# Mutating a nanobody against human neudesin

The starting design is a 124-residue nanobody modelled on the cytochrome b5 heme-binding domain of human neudesin. Nothing here is measured: structures and binding effects alike are computational predictions.

Target sequence: VRLFTEEELARYGGEEEDQPIYLAVKGVVFDVTSGKEFYGRGAPYNALTGKDSTRGVAKMSLDPADLTHDTTGLTAKELEALDEVF

Starting nanobody: EVQLLESGGGEVQPGGSLRLSCAASGFTVGSYDMSWYRQAPGKQREWVSIILRSGSTQYAESVKGRFTISRDNAKNTLYLQMSSLRAEDTAVYYCARPKTAGFRLYRTELEAYWGQGTLVTVKP

Predicted starting complex, target first:
Amino acid sequence: VRLFTEEELARYGGEEEDQPIYLAVKGVVFDVTSGKEFYGRGAPYNALTGKDSTRGVAKMSLDPADLTHDTTGLTAKELEALDEVF
Amino acid sequence: EVQLLESGGGEVQPGGSLRLSCAASGFTVGSYDMSWYRQAPGKQREWVSIILRSGSTQYAESVKGRFTISRDNAKNTLYLQMSSLRAEDTAVYYCARPKTAGFRLYRTELEAYWGQGTLVTVKP
Repeated sequence: VRLFTEEELARYGGEEEDQPIYLAVKGVVFDVTSGKEFYGRGAPYNALTGKDSTRGVAKMSLDPADLTHDTTGLTAKELEALDEVF
Repeated sequence: EVQLLESGGGEVQPGGSLRLSCAASGFTVGSYDMSWYRQAPGKQREWVSIILRSGSTQYAESVKGRFTISRDNAKNTLYLQMSSLRAEDTAVYYCARPKTAGFRLYRTELEAYWGQGTLVTVKP
């Protein structure tokens, strides 16, 4: 498992075609490059990339306030949704 | 059998409005993330808007503030309300549903069900 700083991870948000596309959930980095039709530049889920999007995945939300690792206030059902991702 | 049927397209003047509908069968609209895409003549298909099963929405920058995605679970129908239409919005519009529910972080192959499309023409 490769560890990324926030700065390093931000480089992989799908803006450059010659770079992989990464996002993190619960601190685990996923390579979603093969799914660039969902995660690439101009694609529906792009907002989740280049960062730890734990909250957004748990809430099934692309709202700007939820594009963060912060799990404060998540319900048990939302936390269970994270397990479905793994 | 999953089916998606778009309607509501037509000709409008610049600045006009249209509401597109996507009637779904074979699944419950609220149980999946649902999207609109469009394809102009000679161009690649581009994503327009998504509504997640949670109700959270997102828009491509080119349509943000002008288009609104919504759904009506009782009618099992997805909508795209388009306002302030411009010539560059001329395209065939498609609704789409991914084959799996939820975010896929492993094995992220693109597979989706698509409708037949409905043509929107914004006169110059």

Numbering is sequential along each chain rather than by antibody convention. In CDR3, Phe103 rests against target Tyr45, Leu48, Val57 and Met60, while Leu105 meets a hydrophobic patch of target Leu23, Val25, Phe30 and Val85. CDR2 follows the target loop from Met60 to Asp63, CDR1 reaches target Tyr45, and framework Trp47 covers target Ala43 and Pro44.

Each variant mutates the incumbent, meaning the best nanobody so far. Only predicted improvements carry forward.

## T108P

Versus the starting design, T108P is predicted to bind worse. Thr108 in CDR3 touches target Val32 and Tyr39 and hydrogen-bonds to target Ser34 and the Gly35 backbone. Proline has no hydroxyl and keeps none of these contacts. CDR2 also loses hydrogen bonds, so the damage may extend beyond CDR3.

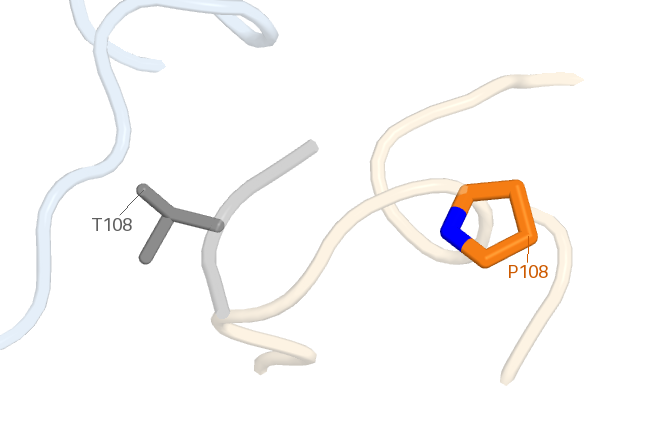
T108P, with the old side chain gray and the new one orange; target residues, blue in close-ups, are too distant to appear here. In every panel, a dashed line is a polar contact in that particular model; the discussion ignores those that don't recur across predictions.

## Q58I

Per the model, binding moves downward after Q58I. Both side chains at this CDR2 position touch target Leu62. Despite some gains elsewhere, binder Leu52 and Arg53 lose contact with target Met60, suggesting that the branched isoleucine unsettles CDR2.

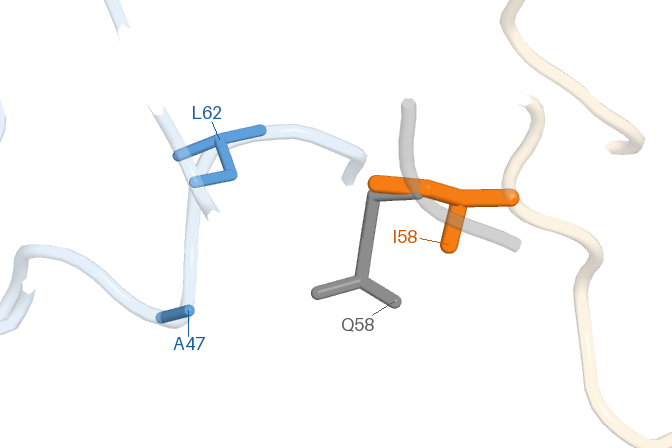
Q58I beside target Ala47 and Leu62.

## L105F

Predicted binding rises with L105F, which becomes the incumbent. Phenylalanine keeps leucine's contacts with the hydrophobic patch and also reaches target Val32 and Tyr39. The larger ring probably covers this nonpolar surface more completely.

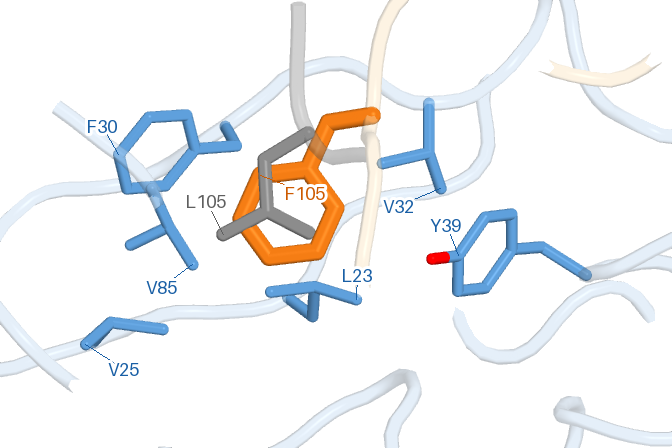
L105F among target Leu23, Val25, Phe30, Val32, Tyr39 and Val85.

## E111I

The modelled grip of the E111I variant loosens. Glu111 in CDR3 has no persistent partner, whereas isoleucine reaches target Phe38. However, binder Leu110 leaves that ring, and the binder Arg104 backbone loses its hydrogen bond to target Tyr39. The trade appears to cost more than it brings.

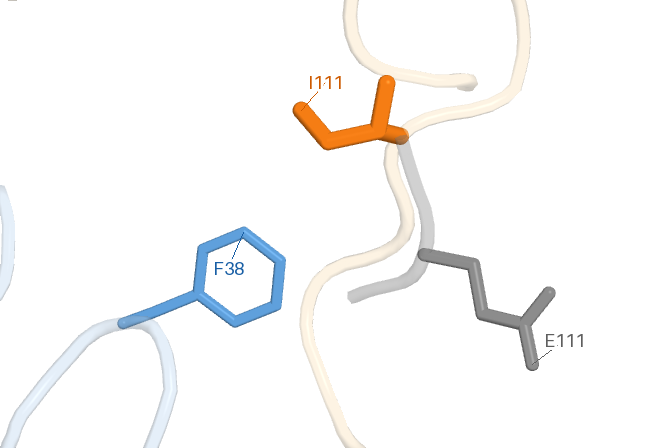
E111I beside target Phe38.

## S35Q

Computed affinity after S35Q stands about level with the incumbent's, so serine stays. In CDR1, Ser35 only grazes target Pro44, while the longer glutamine reaches target Phe38. Losses elsewhere, including binder Phe103 against target Met60, may cancel that gain.

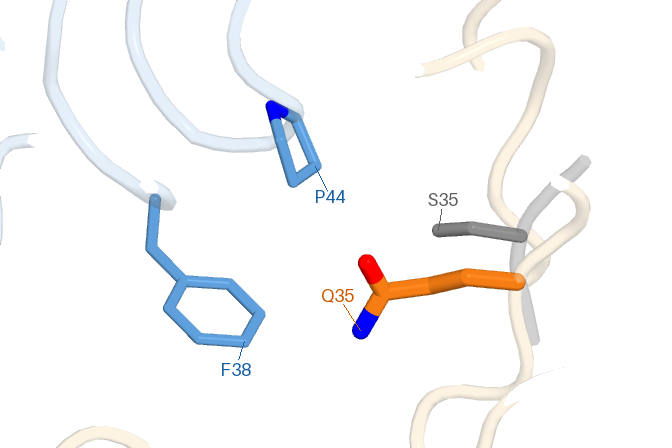
S35Q with target Phe38 and Pro44.

## E111L

Versus the incumbent, E111L is predicted to bind about equally well and is not kept. Like glutamate, leucine finds no lasting partner. Binder Arg104 again loses its bond to target Tyr39, so that loss alone is unlikely to explain the E111I result.

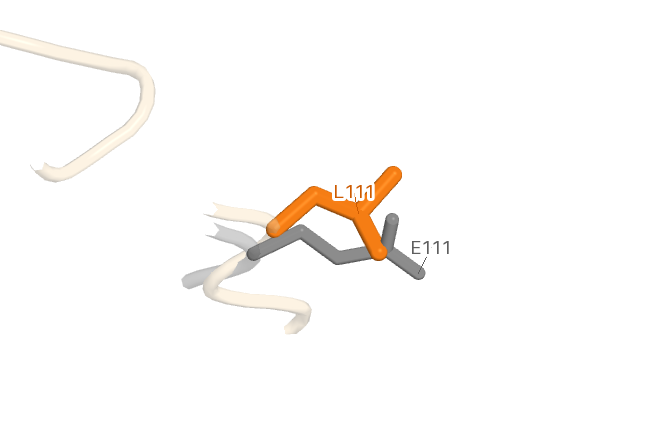
E111L, with no target residue near enough to draw.

## A101P and G102R

Modelled binding moves downward after A101P and G102R. Neither original CDR3 residue steadily engages the target. Proline now brushes target Met60, and arginine forms a salt bridge with target Glu84, while binder Asp33 loses packing against target Tyr45. These contacts do not clearly explain the decline, though replacing a flexible glycine next to a new proline could strain the loop.

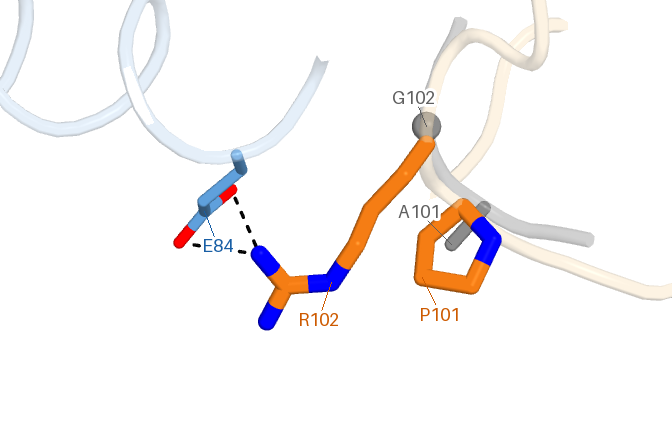
A101P and G102R with target Glu84.

## L52S

Expected binding drops with L52S. Leu52 in CDR2 lies across target Met60, Ser61 and Leu62, whereas serine offers just a hydrogen bond to the Met60 backbone. Binder Ser56 also loses its bond to target Asp63. A small polar group seems a poor substitute for leucine's broad surface.

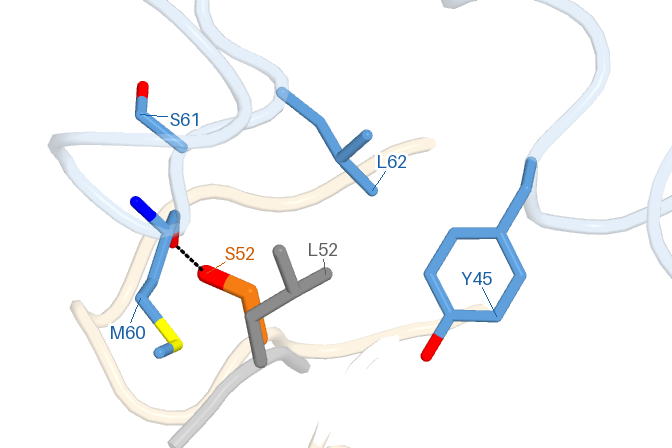
L52S with target Tyr45, Met60, Ser61 and Leu62.

## T57H

The predicted grip of T57H neither tightens nor loosens appreciably, and threonine stays. Thr57 in CDR2 merely skims target Asp63, and histidine makes no sustained contact, so this position probably contributes little.

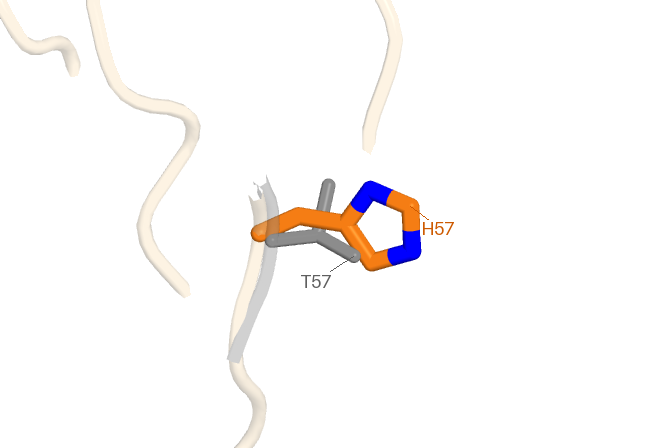
T57H, with no target residue within drawing distance.

## M34T, F105L and E111Y

Computed affinity after M34T, F105L and E111Y is roughly level with the incumbent's, so none is kept. Position 34 in CDR1 stays off the interface. The restored Leu105 gives up packing against target Val32 and Tyr39, but touches target Phe86 and hydrogen-bonds through its backbone to target Tyr39 and Val85. Tyr111 adds contact with target Phe38 and Pro44. These gains may offset losing the phenylalanine.

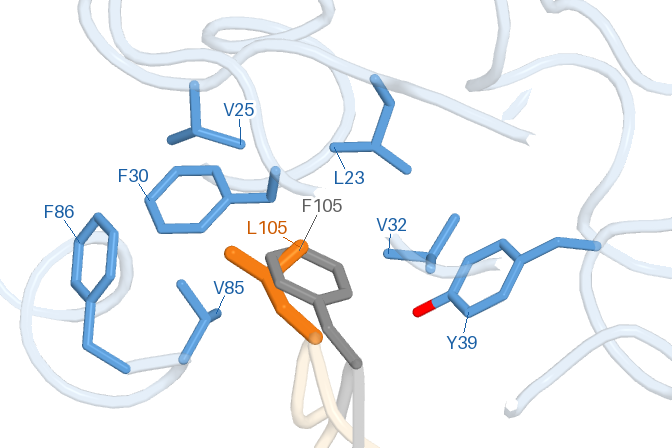
F105L among target Leu23, Val25, Phe30, Val32, Tyr39, Val85 and Phe86.

## D33N

Versus the incumbent, D33N is predicted to bind better, and it joins L105F. Both side chains at this CDR1 position hydrogen-bond to target Tyr45, and asparagine actually packs less against it, so contacts do not explain the gain. A neutral amide may be easier to shield from water than a charged carboxylate.

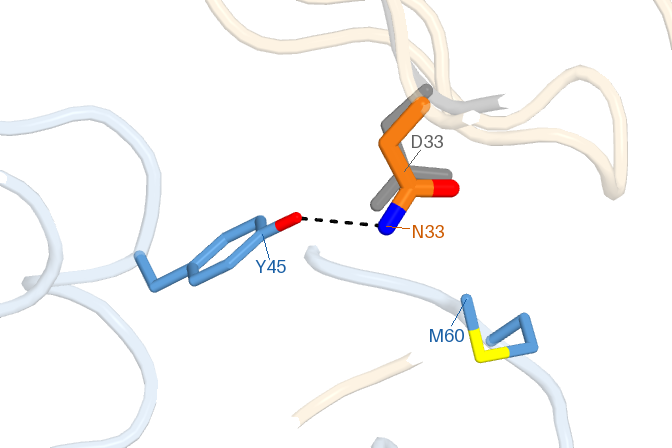
D33N with target Tyr45 and Met60.

## R53S and A101P

Per the model, binding moves upward after R53S and A101P, and both carry forward. Contact with target Met60 dwindles at CDR2 position 53, and the faint touch from CDR3 position 101 fades. On target Phe38, binder Glu109 and Glu111 replace Pro98 and Leu110.

No contact obviously accounts for the gain, and neither mutation is isolated. Proline is evidently tolerable here, which casts suspicion on G102R in the earlier pair.

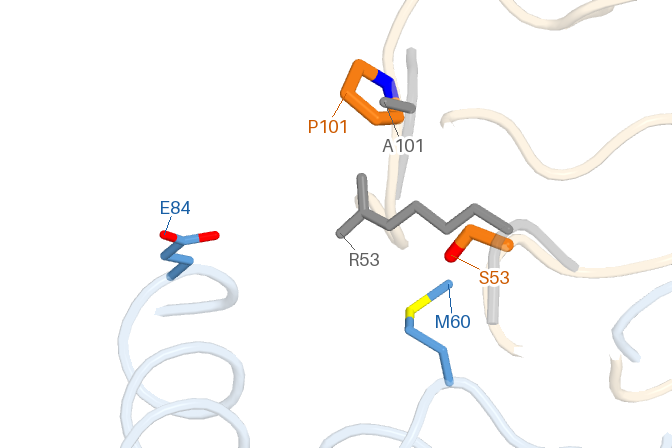
R53S and A101P with target Met60 and Glu84.

## S53F, S56Y and T108E

Predicted binding drops given S53F, S56Y and T108E. Phe53 restores packing against target Met60. Tyr56 spreads along the same loop and bonds to the target Asp63 backbone, replacing serine's hydrogen bonds to target Asp63 and the Leu62 backbone. Glu108 loses threonine's bond to the target Ser34 backbone. Added bulk may not repay these polar losses, though the blame cannot be divided.

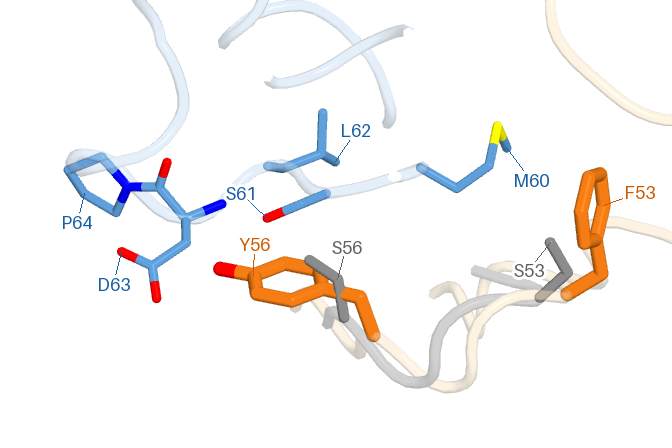
S56Y and S53F along target Met60 to Pro64.

## T108S and E109D

The modelled grip hardly changes with T108S and E109D, and neither is kept. Ser108 lets go of target Ser34, while Asp109 keeps glutamate's contact with target Phe38 and adds packing and a hydrogen bond to target Tyr39. CDR3 seems to exchange comparable attachments.

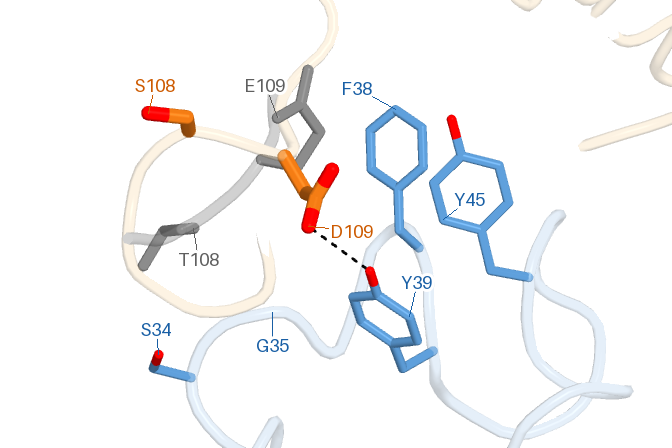
T108S and E109D with target Ser34, Gly35, Phe38, Tyr39 and Tyr45.

## Q58N, R107A and A112L

Predicted affinity after Q58N, R107A and A112L stands above the incumbent's, and all three carry forward. Asn58 still touches target Leu62, and its shorter amide side chain comes with a new hydrogen bond to the target Pro44 backbone.

In CDR3, previously unengaged positions join in. Ala107 nestles against target Ser34 and bonds to it through the backbone. Leu112 joins binder Leu110 on target Phe38, replacing the glutamates there. Leucines plausibly suit an aromatic ring better, but the credit belongs to the set.

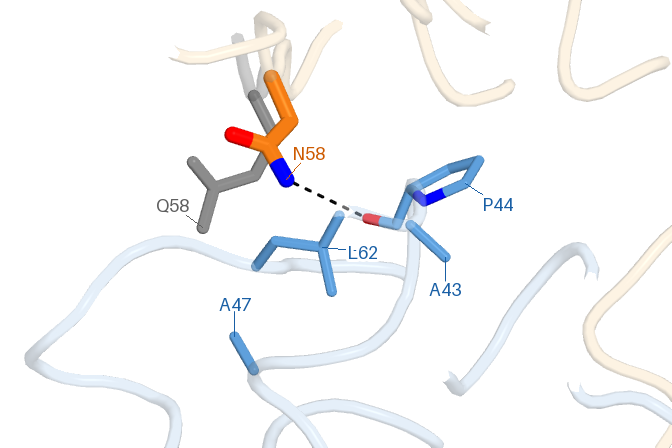
Q58N with target Ala43, Pro44, Ala47 and Leu62.

## L52M

Versus the incumbent, L52M is expected to bind about equally well, so leucine stays. Methionine keeps target Leu62 and trades target Ser61 for Tyr45 and Met60. Taken with L52S, this suggests that hydrophobic bulk matters more here than exact shape.

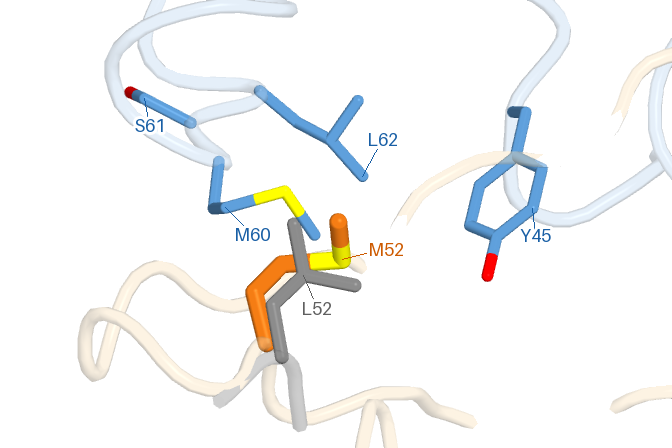
L52M with target Tyr45, Met60, Ser61 and Leu62.

## Y106S, A107S and L110I

Computed binding moves downward after Y106S, A107S and L110I. Ser106 loses tyrosine's light contacts with target Phe30, Asp31 and Ser34. Ser107 lacks the backbone bond to target Ser34, and Ile110 keeps target Phe38 but not Gly35. Together they appear to weaken this stretch of CDR3.

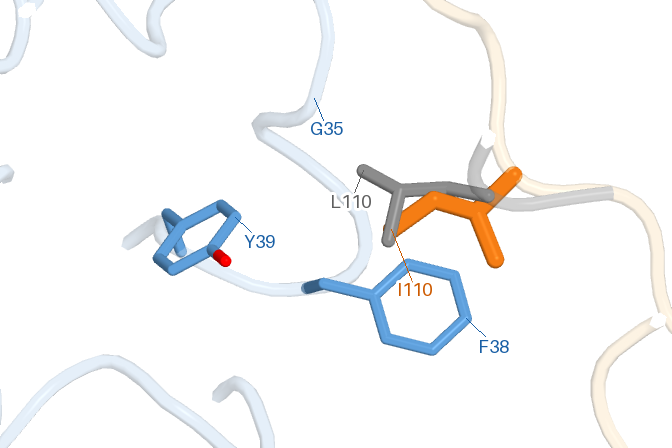
L110I with target Gly35, Phe38 and Tyr39.

## The resulting design

The best design carries D33N, R53S, Q58N, A101P, L105F, R107A and A112L. It is predicted to bind far better than the start, and its interface is modelled with confidence.

Final nanobody: EVQLLESGGGEVQPGGSLRLSCAASGFTVGSYNMSWYRQAPGKQREWVSIILSSGSTNYAESVKGRFTISRDNAKNTLYLQMSSLRAEDTAVYYCARPKTPGFRFYATELELYWGQGTLVTVKP

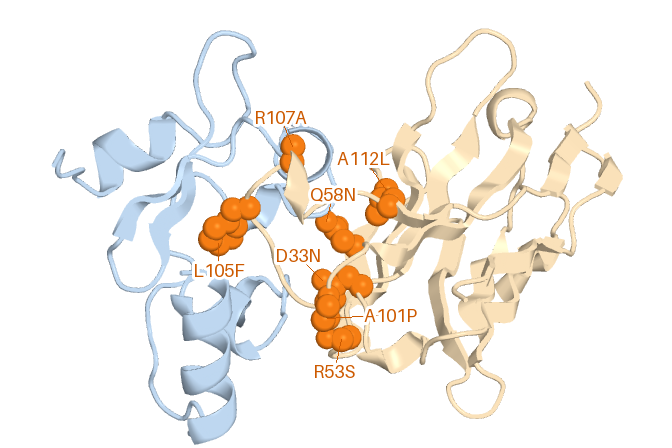
The final complex, with the target pale blue, the binder pale orange and the mutated side chains as orange spheres.

## What this target wants from a binder

The predictions favor aromatic anchors in CDR3: Phe103 between target Tyr45 and Met60, and Phe105 on the patch around target Phe30. Nonpolar support comes from binder Trp47 and Ile50 at target Pro44, leucine or methionine at 52 against target Leu62, and Leu110 and Leu112 at target Phe38.

Around these, they favor compact hydrogen-bonding residues: Asn33 for target Tyr45, Ser54 and Ser56 for the target's Met60 to Asp63 loop, and Asn58 for the target Pro44 backbone. Ala107 offers its backbone to target Ser34. Support for Asn58, Ala107 and Leu112 is collective, as it is for Ser53 and Pro101.

The predictions disfavor proline at binder position 108, serine at 52, and isoleucine at 58 or 111. They also caution against adding bulk or a salt bridge when existing contacts pay for it.